# Mutating a nanobody against a HigA family antidote protein

The target was a bacterial addiction module antidote protein of the HigA family.

Target sequence: MSRQNDRLNPVHPGDVLREDFIKPMGLSAYAVAKAIGATPIAISLICRGKRGVSAEMALKLGRLFNVSPELWIGIQADYDLEIARLHCEKRIERDVHPLAGLQTAAA

Starting nanobody, numbered sequentially along the chain: EVQLVESGGGLVQPGGSLRLSCAASGRDTDFAAMAWYRQAPGKGRELVAGIFSSGYRKYADSVKGRFTISRDNAKNTLYLQMNSLRPEDTAVYYCAARDSVIGYGPVFDPDYVDYWGQGTLVTVSS

Co-folded model of the target and the binder:
């Protein structure tokens, strides 16, 4: 295993937008914002990992890049869950318990 | 031109591990996305795991926690580490690549793959 802790960190939807879409196409945050009717600051914040991708933004980016909007929603959900695991999972497991008596809980 | 060659398949007992490799050769192997698919007898080809140039990884629910996809750009090689193998993992495993993540259709849809490997058989049997 040669990965650093930073490479093990969850991938933000903005990393995907920047590295897999914007950069390979020679675009800018400004060009993307103009194309979808968003502010350049909004796109810049997403690309820097400072803002998540909302459902409305997922629809816009999906339309612009001709990919399923579910791509963006899925990346956002994966990111949010991975962040929560890193910061909260042990505390939640300590403080919250499975409901007793659930018939399917043993699976 | 572009060729993807899988290796590392074989026969393994349940609970065992295998590591698949996919060597990419040819011009412009700077793929935007790569993935592993598998096809069991009588079934369609399904995504196992995919990886973007950004490092974003997506796994099928059936393999999460057991399989790890990785890419070595210096060697132009895609890997699939398969741990805790089960009989239902038995399939031909295919390496796939796309030149772009944009254009027509969903990113990991097999109908939009640009290049396929020949496949490598993985058999998980007691």
């Amino acid at each position: 295993m040669s990965r650093q802790n930073d490479r093990l960190n969850p991938v933000h939807p903005g990393d995907v937008l920047r590295e897999d879409f914007i950069k390979p196409m020679g675009l800018s945050a400004y060009a993307v914002a103009k194309a979808i009717g968003a502010t350049p600051i909004a796109i810049s914040l997403i690309c820097r990992g400072k803002r998540g991708v909302s459902a409305e933004m997922a629809l816009k980016l999906g339309r612009l890049f001709n990919v399923s909007p579910e791509l963006w929603i899925g990346i956002q959900a994966d990111y949010d869950l991975e962040i929560a695991r890193l910061h909260c999972e042990k505390r939640i497991e300590r403080d919250v318990h499975p409901l007793a008596g659930l018939q399917t809980a043993a699976a | 031109e572009v060729q993807l060659v899988e290796s590392g398949g074989g026969l393994v007992q349940p609970g065992g591990s295998l590591r698949l490799s996919c060597a990419a050769s040819g011009r412009d192997t700077d793929f935007a996305a790569m993935a592993w698919y598998r096809q069991a007898p009588g079934k369609g080809r399904e995504l196992v795991a995919g990886i973007f140039s950004s490092g974003y990884r997506k796994y099928a629910d059936s393999v999460k926690g057991r399989f790890t996809i990785s890419r070595d750009n210096a060697k132009n090689t895609l890997y699939l580490q398969m741990n805790s193998l089960r009989p239902e993992d038995t399939a031909v495993y295919y390496c796939a690549a796309r030149d772009s993540v944009i254009g027509y259709g969903p990113v990991f849809d097999p109908d939009y793959v640009d290049y396929w490997g020949q496949g490598t058989l993985v058999t998980v049997s007691s």

All structures and effects of mutations described here were computed predictions, not measurements.

## A32S, Y56F and R57L

In the starting binder, Y56 of CDR2 lay against target V11, V16 and I75 and hydrogen-bonded to D78. Binder R57 sat near the like-charged target R7, while A32 of CDR1 had no lasting contact. Modelling A32S, Y56F and R57L together suggested much poorer binding. No reliable pose emerged, and the loss could not be assigned to any one mutation.

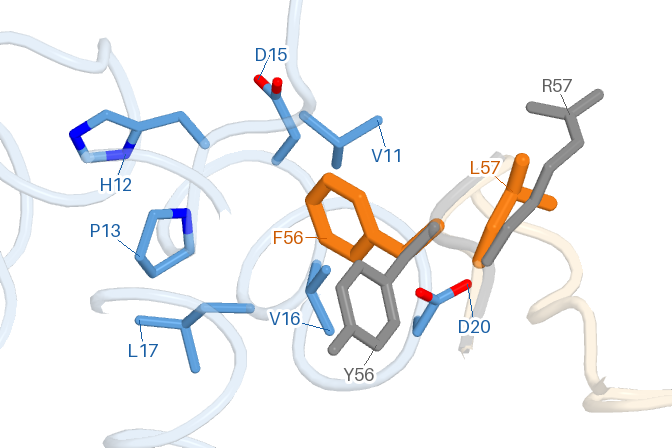
Y56F and R57L superposed near target V11, V16 and D20, with old side chains gray, new ones orange and target residues blue. These views use one predicted model apiece and draw its polar contacts as dashes; the text follows the consensus of the predictions, so the two can differ.

## Y104A

Y104A removed a CDR3 ring that only grazed target N66. It made no appreciable difference to predicted complex formation, and the starting design remained the running best. Alanine grazed N66 too, suggesting that the ring contributed little.

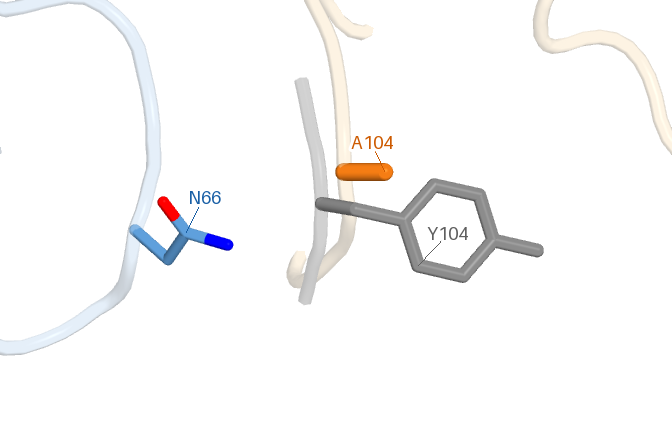
Y104A beside target N66.

## Y56M, Y104E and G105H

Y56M replaced the tyrosine bonded to target D78, while Y104E and G105H altered residues that brushed target N66 and, for G105, V67. Predicted affinity fell sharply relative to the running best. The variant could not be placed reliably; losing the tyrosine's contacts was one possible cause.

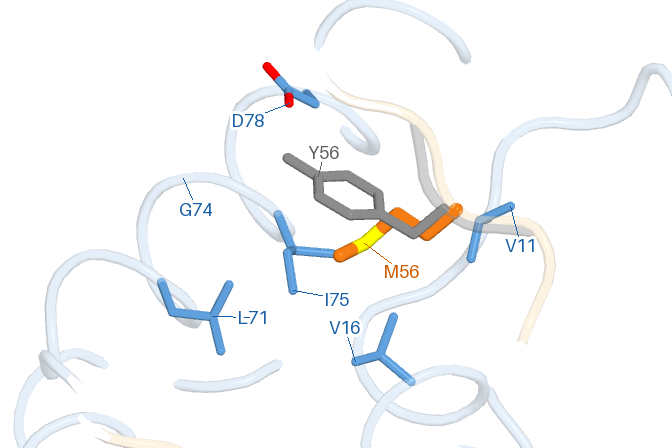
Y56M superposed near target V11, V16, I75 and D78.

## A32G, F52L and I102V

Binder F52 rested on target V16, D20 and L71, and binder I102 on target F21, M25 and F65; A32 had no stable partner. With A32G, F52L and I102V, the binder was a weaker predicted hit than the running best. Its pose was uncertain, though shrinking both packing side chains may have loosened the fit.

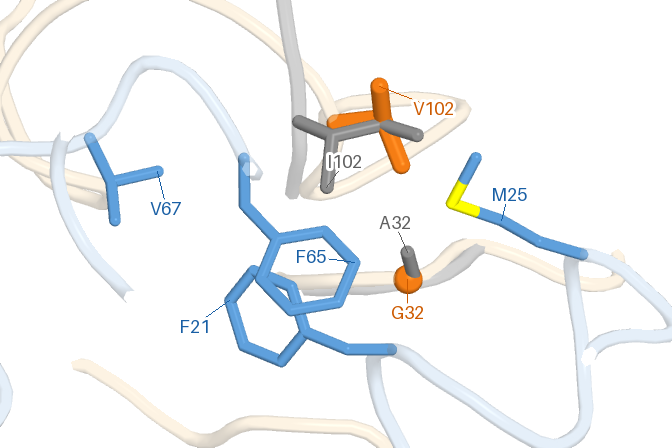
I102V and A32G superposed, with target F21, M25, F65 and V67.

## Y56V

Y56V alone replaced the tyrosine spanning target V11, V16, I75 and D78. The calculation suggested much poorer binding and yielded no dependable pose. Valine is hydrophobic, but it cannot supply the hydrogen bond and was probably too short to cover this patch.

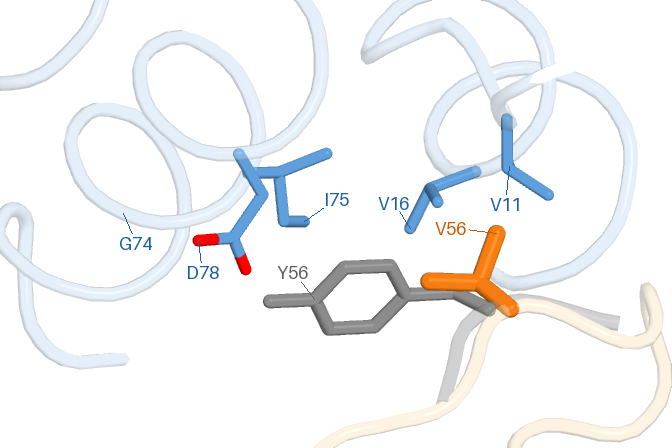
Y56V superposed near target V11, V16, I75 and D78.

## F52N

F52N put a small amide in place of the ring lying on target V16, D20 and L71. The predicted consequence for complex formation was a large loss. No pose could be trusted, but a polar side chain plausibly suited the hydrophobic V16 and L71 poorly.

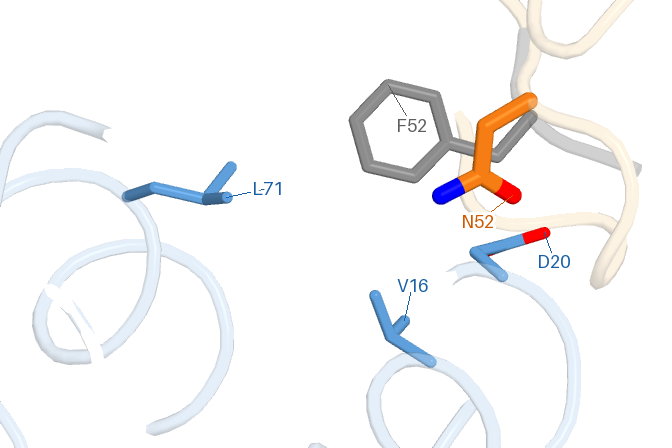
F52N superposed near target V16, D20 and L71.

## A32N, S53K and Y104A

Binder S53 made a backbone hydrogen bond to target D20, Y104 skimmed target N66, and A32 lacked a persistent contact. Following A32N, S53K and Y104A, predicted affinity increased, and this variant became the running best.

The pose shifted: N32 lightly touched target D20 and P24, K53 kept the backbone bond, and A104 gained one to target N66. Lysine may have complemented the acidic surface around D20. Y104A alone had been neutral, so the gain presumably required at least one of its companions.

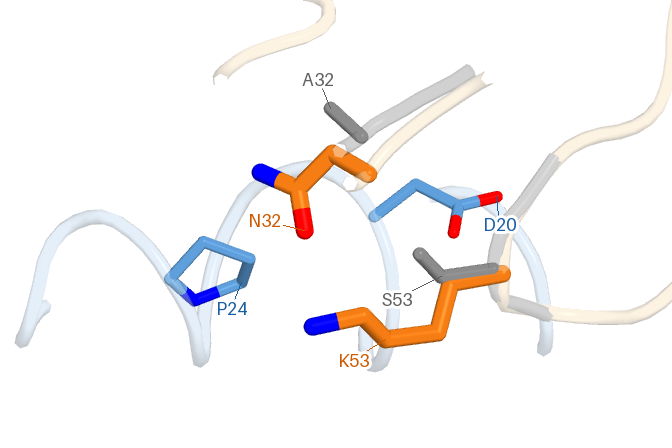
S53K and A32N with target D20 and P24.

## F52M, S54V and A104V

F52M, S54V and A104V changed the ring on target V16, D20 and L71, a serine that touched V16 and bonded to D20 through both backbone and hydroxyl, and the alanine bonded to target N66. This binder was a far weaker predicted hit than the running best, with no credible pose. Valine lacks serine's hydroxyl, a plausible cost that this combination did not isolate.

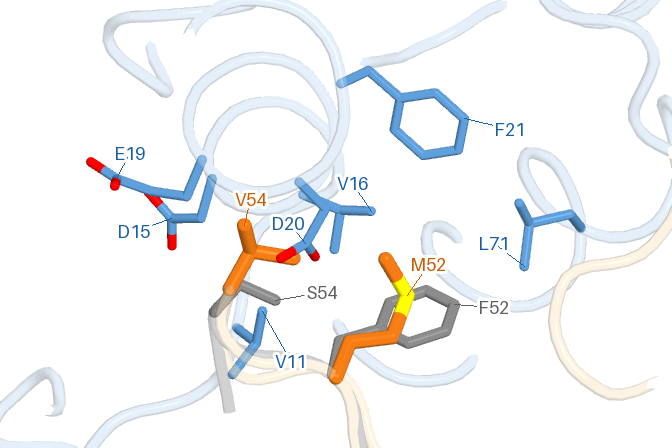
S54V and F52M superposed near target D15, V16, D20 and L71.

## G55S, V101P and V107P

Binder G55 grazed target V11, while V101 and V107 in CDR3 leaned on target F21 and V67, respectively. Modelling G55S, V101P and V107P suggested better binding, and all three were carried forward.

S55 still only grazed V11 and P107 stayed on V67, but P101 now lay against target P24 and M25. Proline offers a nonpolar surface while restricting the backbone, so the loop may have been steadied, although the individual contributions were unresolved.

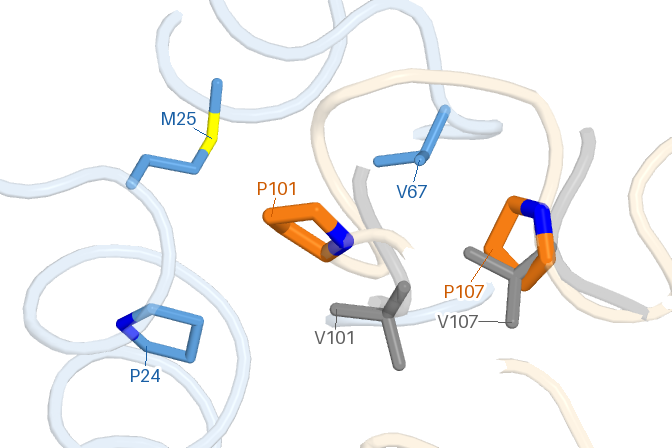
V101P and V107P superposed near target P24, M25 and V67.

## P106D

P106D replaced a CDR3 proline that had no consistent contact with the target. The result for complex formation was a predicted gain, and the mutation joined the running best.

D106 had no steady partner either. However, binder A104 and G105 gained backbone-to-backbone hydrogen bonds with target F65 and N66, respectively, while binder P101 lost its packing on target P24. The benefit was probably indirect, with removal of the proline letting the neighboring backbone align with the target's.

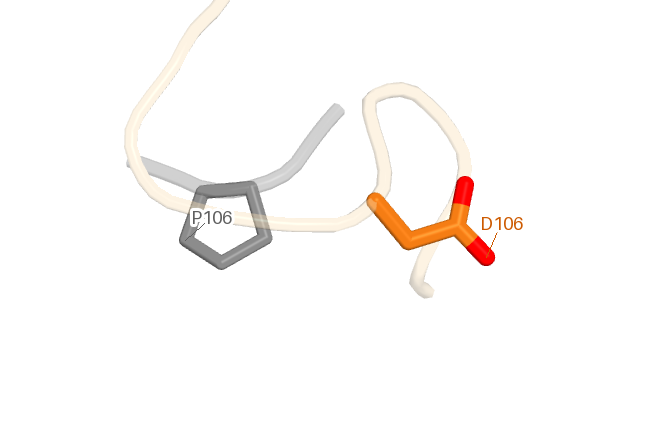
P106D, with no target residue near enough to be drawn.

## I102F, G103M and G105Q

Binder I102 now rested on target D20 and F21, G103 skimmed the patch around target M25 and F65, and G105 paired with the backbone of target N66. After I102F, G103M and G105Q, predicted affinity was roughly maintained, and the running best stood.

F102 kept the same partners, and M103 made only glancing contact. Q105 added hydrogen bonds to target N66 and S68 and packing against V67, but binder A104 lost its bond to target F65. Gains and losses may have cancelled.

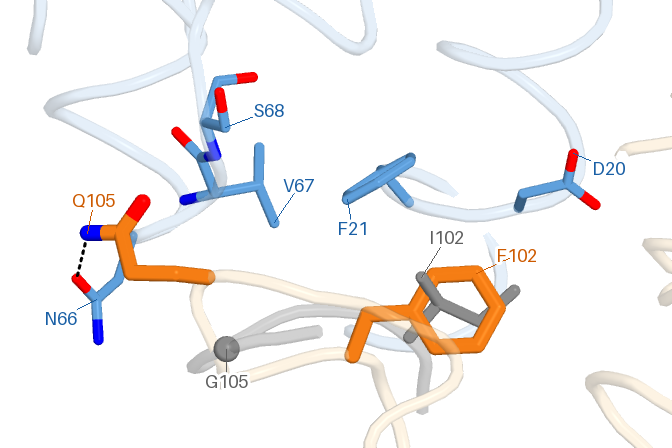
I102F and G105Q with target D20, F21, N66, V67 and S68.

## Y56F

Y56F removed just the hydroxyl from the tyrosine that lay against target V16, I75 and D78 and hydrogen-bonded to D78. The binder was a weaker predicted hit than the running best. The ring still met V16 and I75, but contact with D78 disappeared. The hydroxyl therefore seemed to matter, consistent with the losses in every earlier variant that replaced this tyrosine.

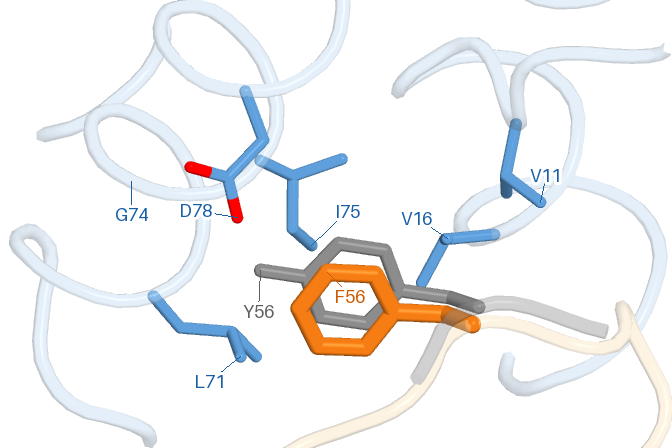
Y56F with target V16, I75 and D78.

## R57T, P101V and I102V

Binder P101 contacted target M25 and I102 contacted target D20 and F21, whereas R57 had no regular partner. Evaluating R57T, P101V and I102V suggested essentially unchanged predicted binding, and none was kept.

V101 took over D20 and F21, and V102 settled on target F21, M25 and F65. Binder G103 gained backbone bonds to target F65 and N66 as A104 lost its bond to F65. The loop apparently had more than one comparable way to cover this surface.

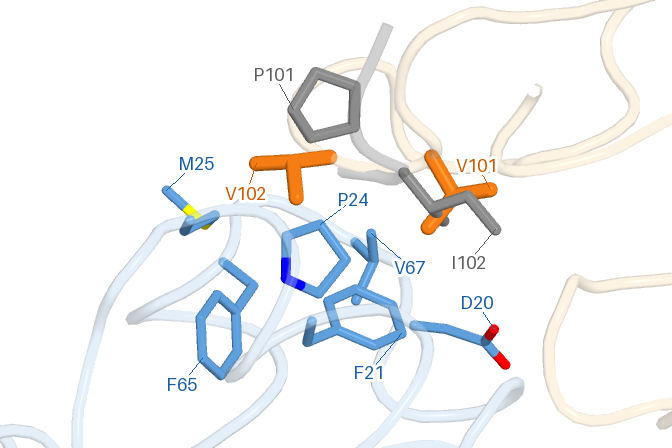
I102V and P101V with target D20, F21, M25 and F65.

## F52L, I102V and D111N

F52L and I102V shortened side chains lying on target V16 and D20, and on D20 and F21, respectively; D111N changed a CDR3 residue without a lasting contact. They made little difference to predicted complex formation and were not adopted.

L52 kept only D20, V102 kept both partners, and binder P107 gained packing against target L71. The same two shortenings had fared worse alongside A32G in the starting design, so their tolerance may have depended on the surrounding sequence.

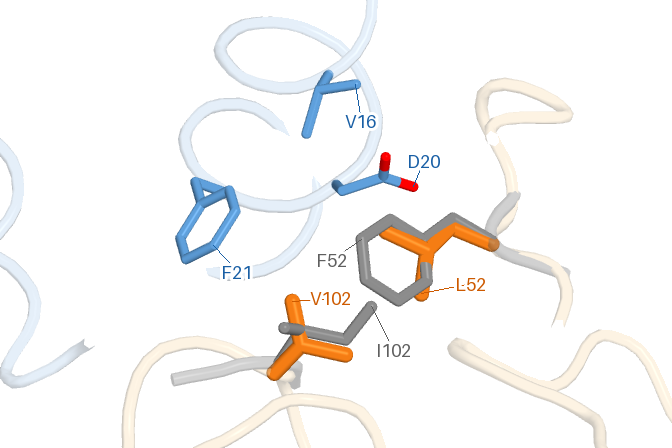
I102V and F52L with target V16, D20 and F21.

## S54E, R57K and G103K

Binder S54 nestled against target D15 and V16 and bonded to D20, R57 had no stable contact, and G103 brushed the patch around target F21 and F65. Following S54E, R57K and G103K, predicted affinity decreased from that of the running best.

In a different pose, E54 retained only the backbone bond to D20, K57 found no steady partner, and K103 grazed target S68. Repulsion between the glutamate and the target's aspartates may have contributed.

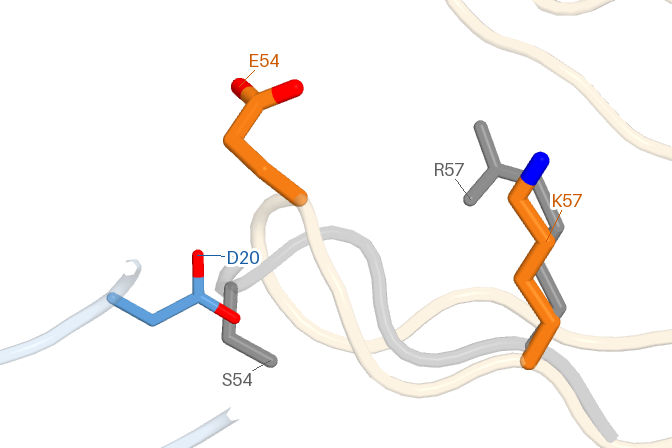
S54E and R57K superposed, with target D20.

## K53R

K53R preserved the positive charge of a residue that made a backbone hydrogen bond to target D20. The binder was a far weaker predicted hit than the running best. Its pose changed, with R53 bonding to the backbone of D20 and lying against target D20 and F21. These contacts did not explain the size of the loss.

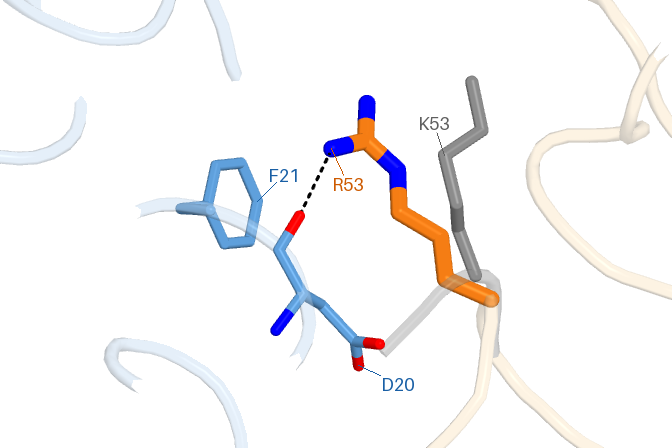
K53R superposed near target D20 and F21.

## F52N, P101L and G105Q

Binder F52 covered target V16 and D20, P101 met target M25, and G105 paired with the backbone of target N66. Modelling F52N, P101L and G105Q suggested much poorer binding, and the pose was unresolved. F52N had been very damaging alone, making it the likeliest cause.

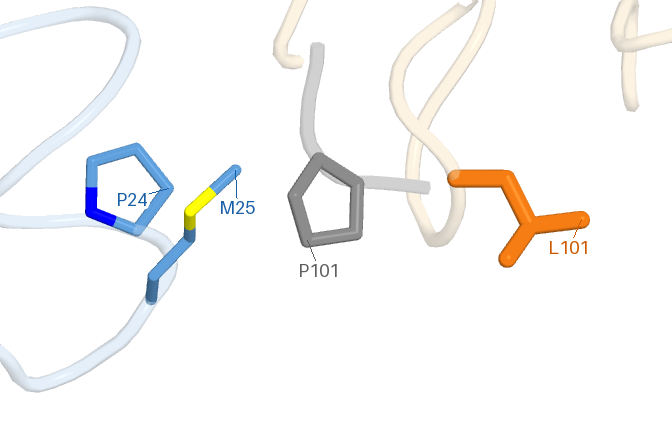
P101L superposed near target P24 and M25.

## S54R, P101G and I102D

S54R replaced the serine bonded to target D20, P101G the proline on target M25, and I102D the isoleucine on target D20 and F21. The predicted effect on complex formation was a large loss.

The binder sat differently: R54 kept only the backbone bond to D20, G101 had no persistent contact, and D102 just reached target S68. Losing both the serine hydroxyl and nonpolar CDR3 packing probably undermined both loops.

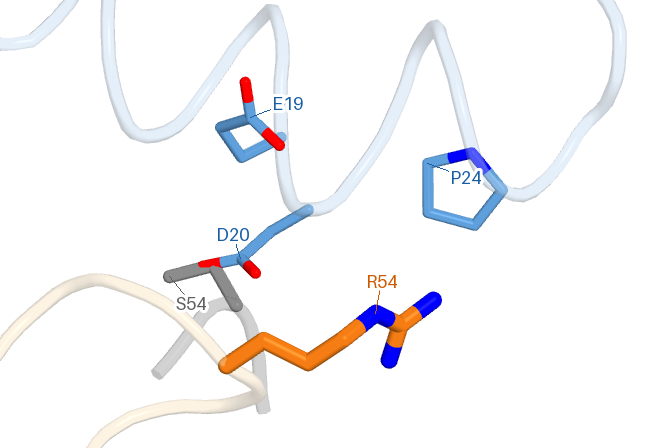
S54R superposed near target E19, D20 and P24.

## F52H, P101F and G105Y

F52H put a more polar ring at the position facing target V16 and D20, while P101F and G105Y enlarged the residues contacting target M25 and N66. Predicted affinity dropped far below that of the running best. Without a reliable pose, added polarity and crowding remained only possible explanations.

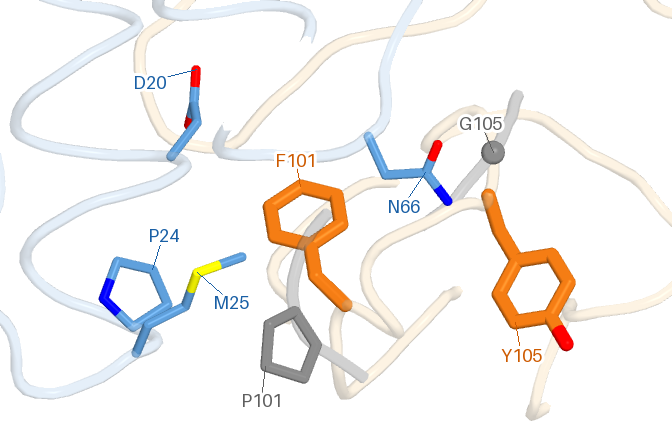
G105Y and P101F superposed near target D20, P24, M25 and N66.

## The final design

The overall best design carried A32N, S53K, G55S, V101P, Y104A, P106D and V107P. It was predicted to bind far better than the starting nanobody, with moderate confidence in the modelled interface.

Final sequence: EVQLVESGGGLVQPGGSLRLSCAASGRDTDFNAMAWYRQAPGKGRELVAGIFKSSYRKYADSVKGRFTISRDNAKNTLYLQMNSLRPEDTAVYYCAARDSPIGAGDPFDPDYVDYWGQGTLVTVSS

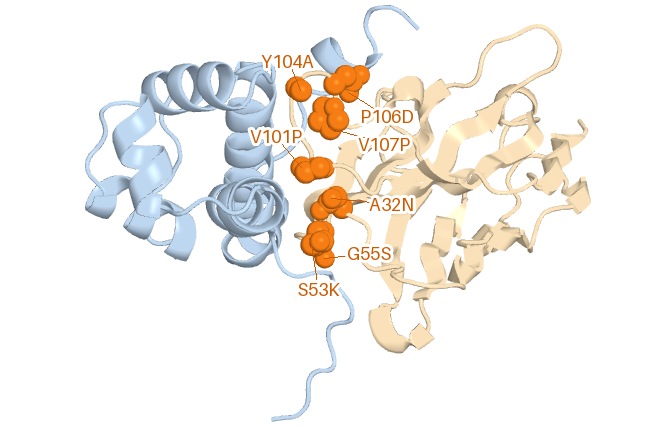
The whole final complex, with the target pale blue, the binder pale orange and side chains that differ from the start as orange spheres.

## What this target wants from a binder

In CDR2, the predictions favored tyrosine at 56, with its ring on target V16 and I75 and its hydroxyl bonded to D78. They favored a hydrophobic residue at 52, where phenylalanine covered target V16 and D20 and leucine was tolerated in one setting. Binder K53 and S54 held target D20 through hydrogen bonds. Every variant replacing the small serine fared worse, though none changed it alone.

In CDR3, the predictions favored nonpolar residues at 101 and 102 against target F21 and M25, with some freedom in shape, and a backbone at 103 to 105 able to pair with target F65 and N66. Aspartate was preferred to proline at binder 106, apparently for its effect on that backbone.

The predictions argued against losing the hydroxyl or ring of binder Y56, placing a polar residue at 52, or exchanging K53 for arginine. Less certainly, because the evidence came from combined mutations, they also disfavored charged side chains at binder positions 54, 102 and 103.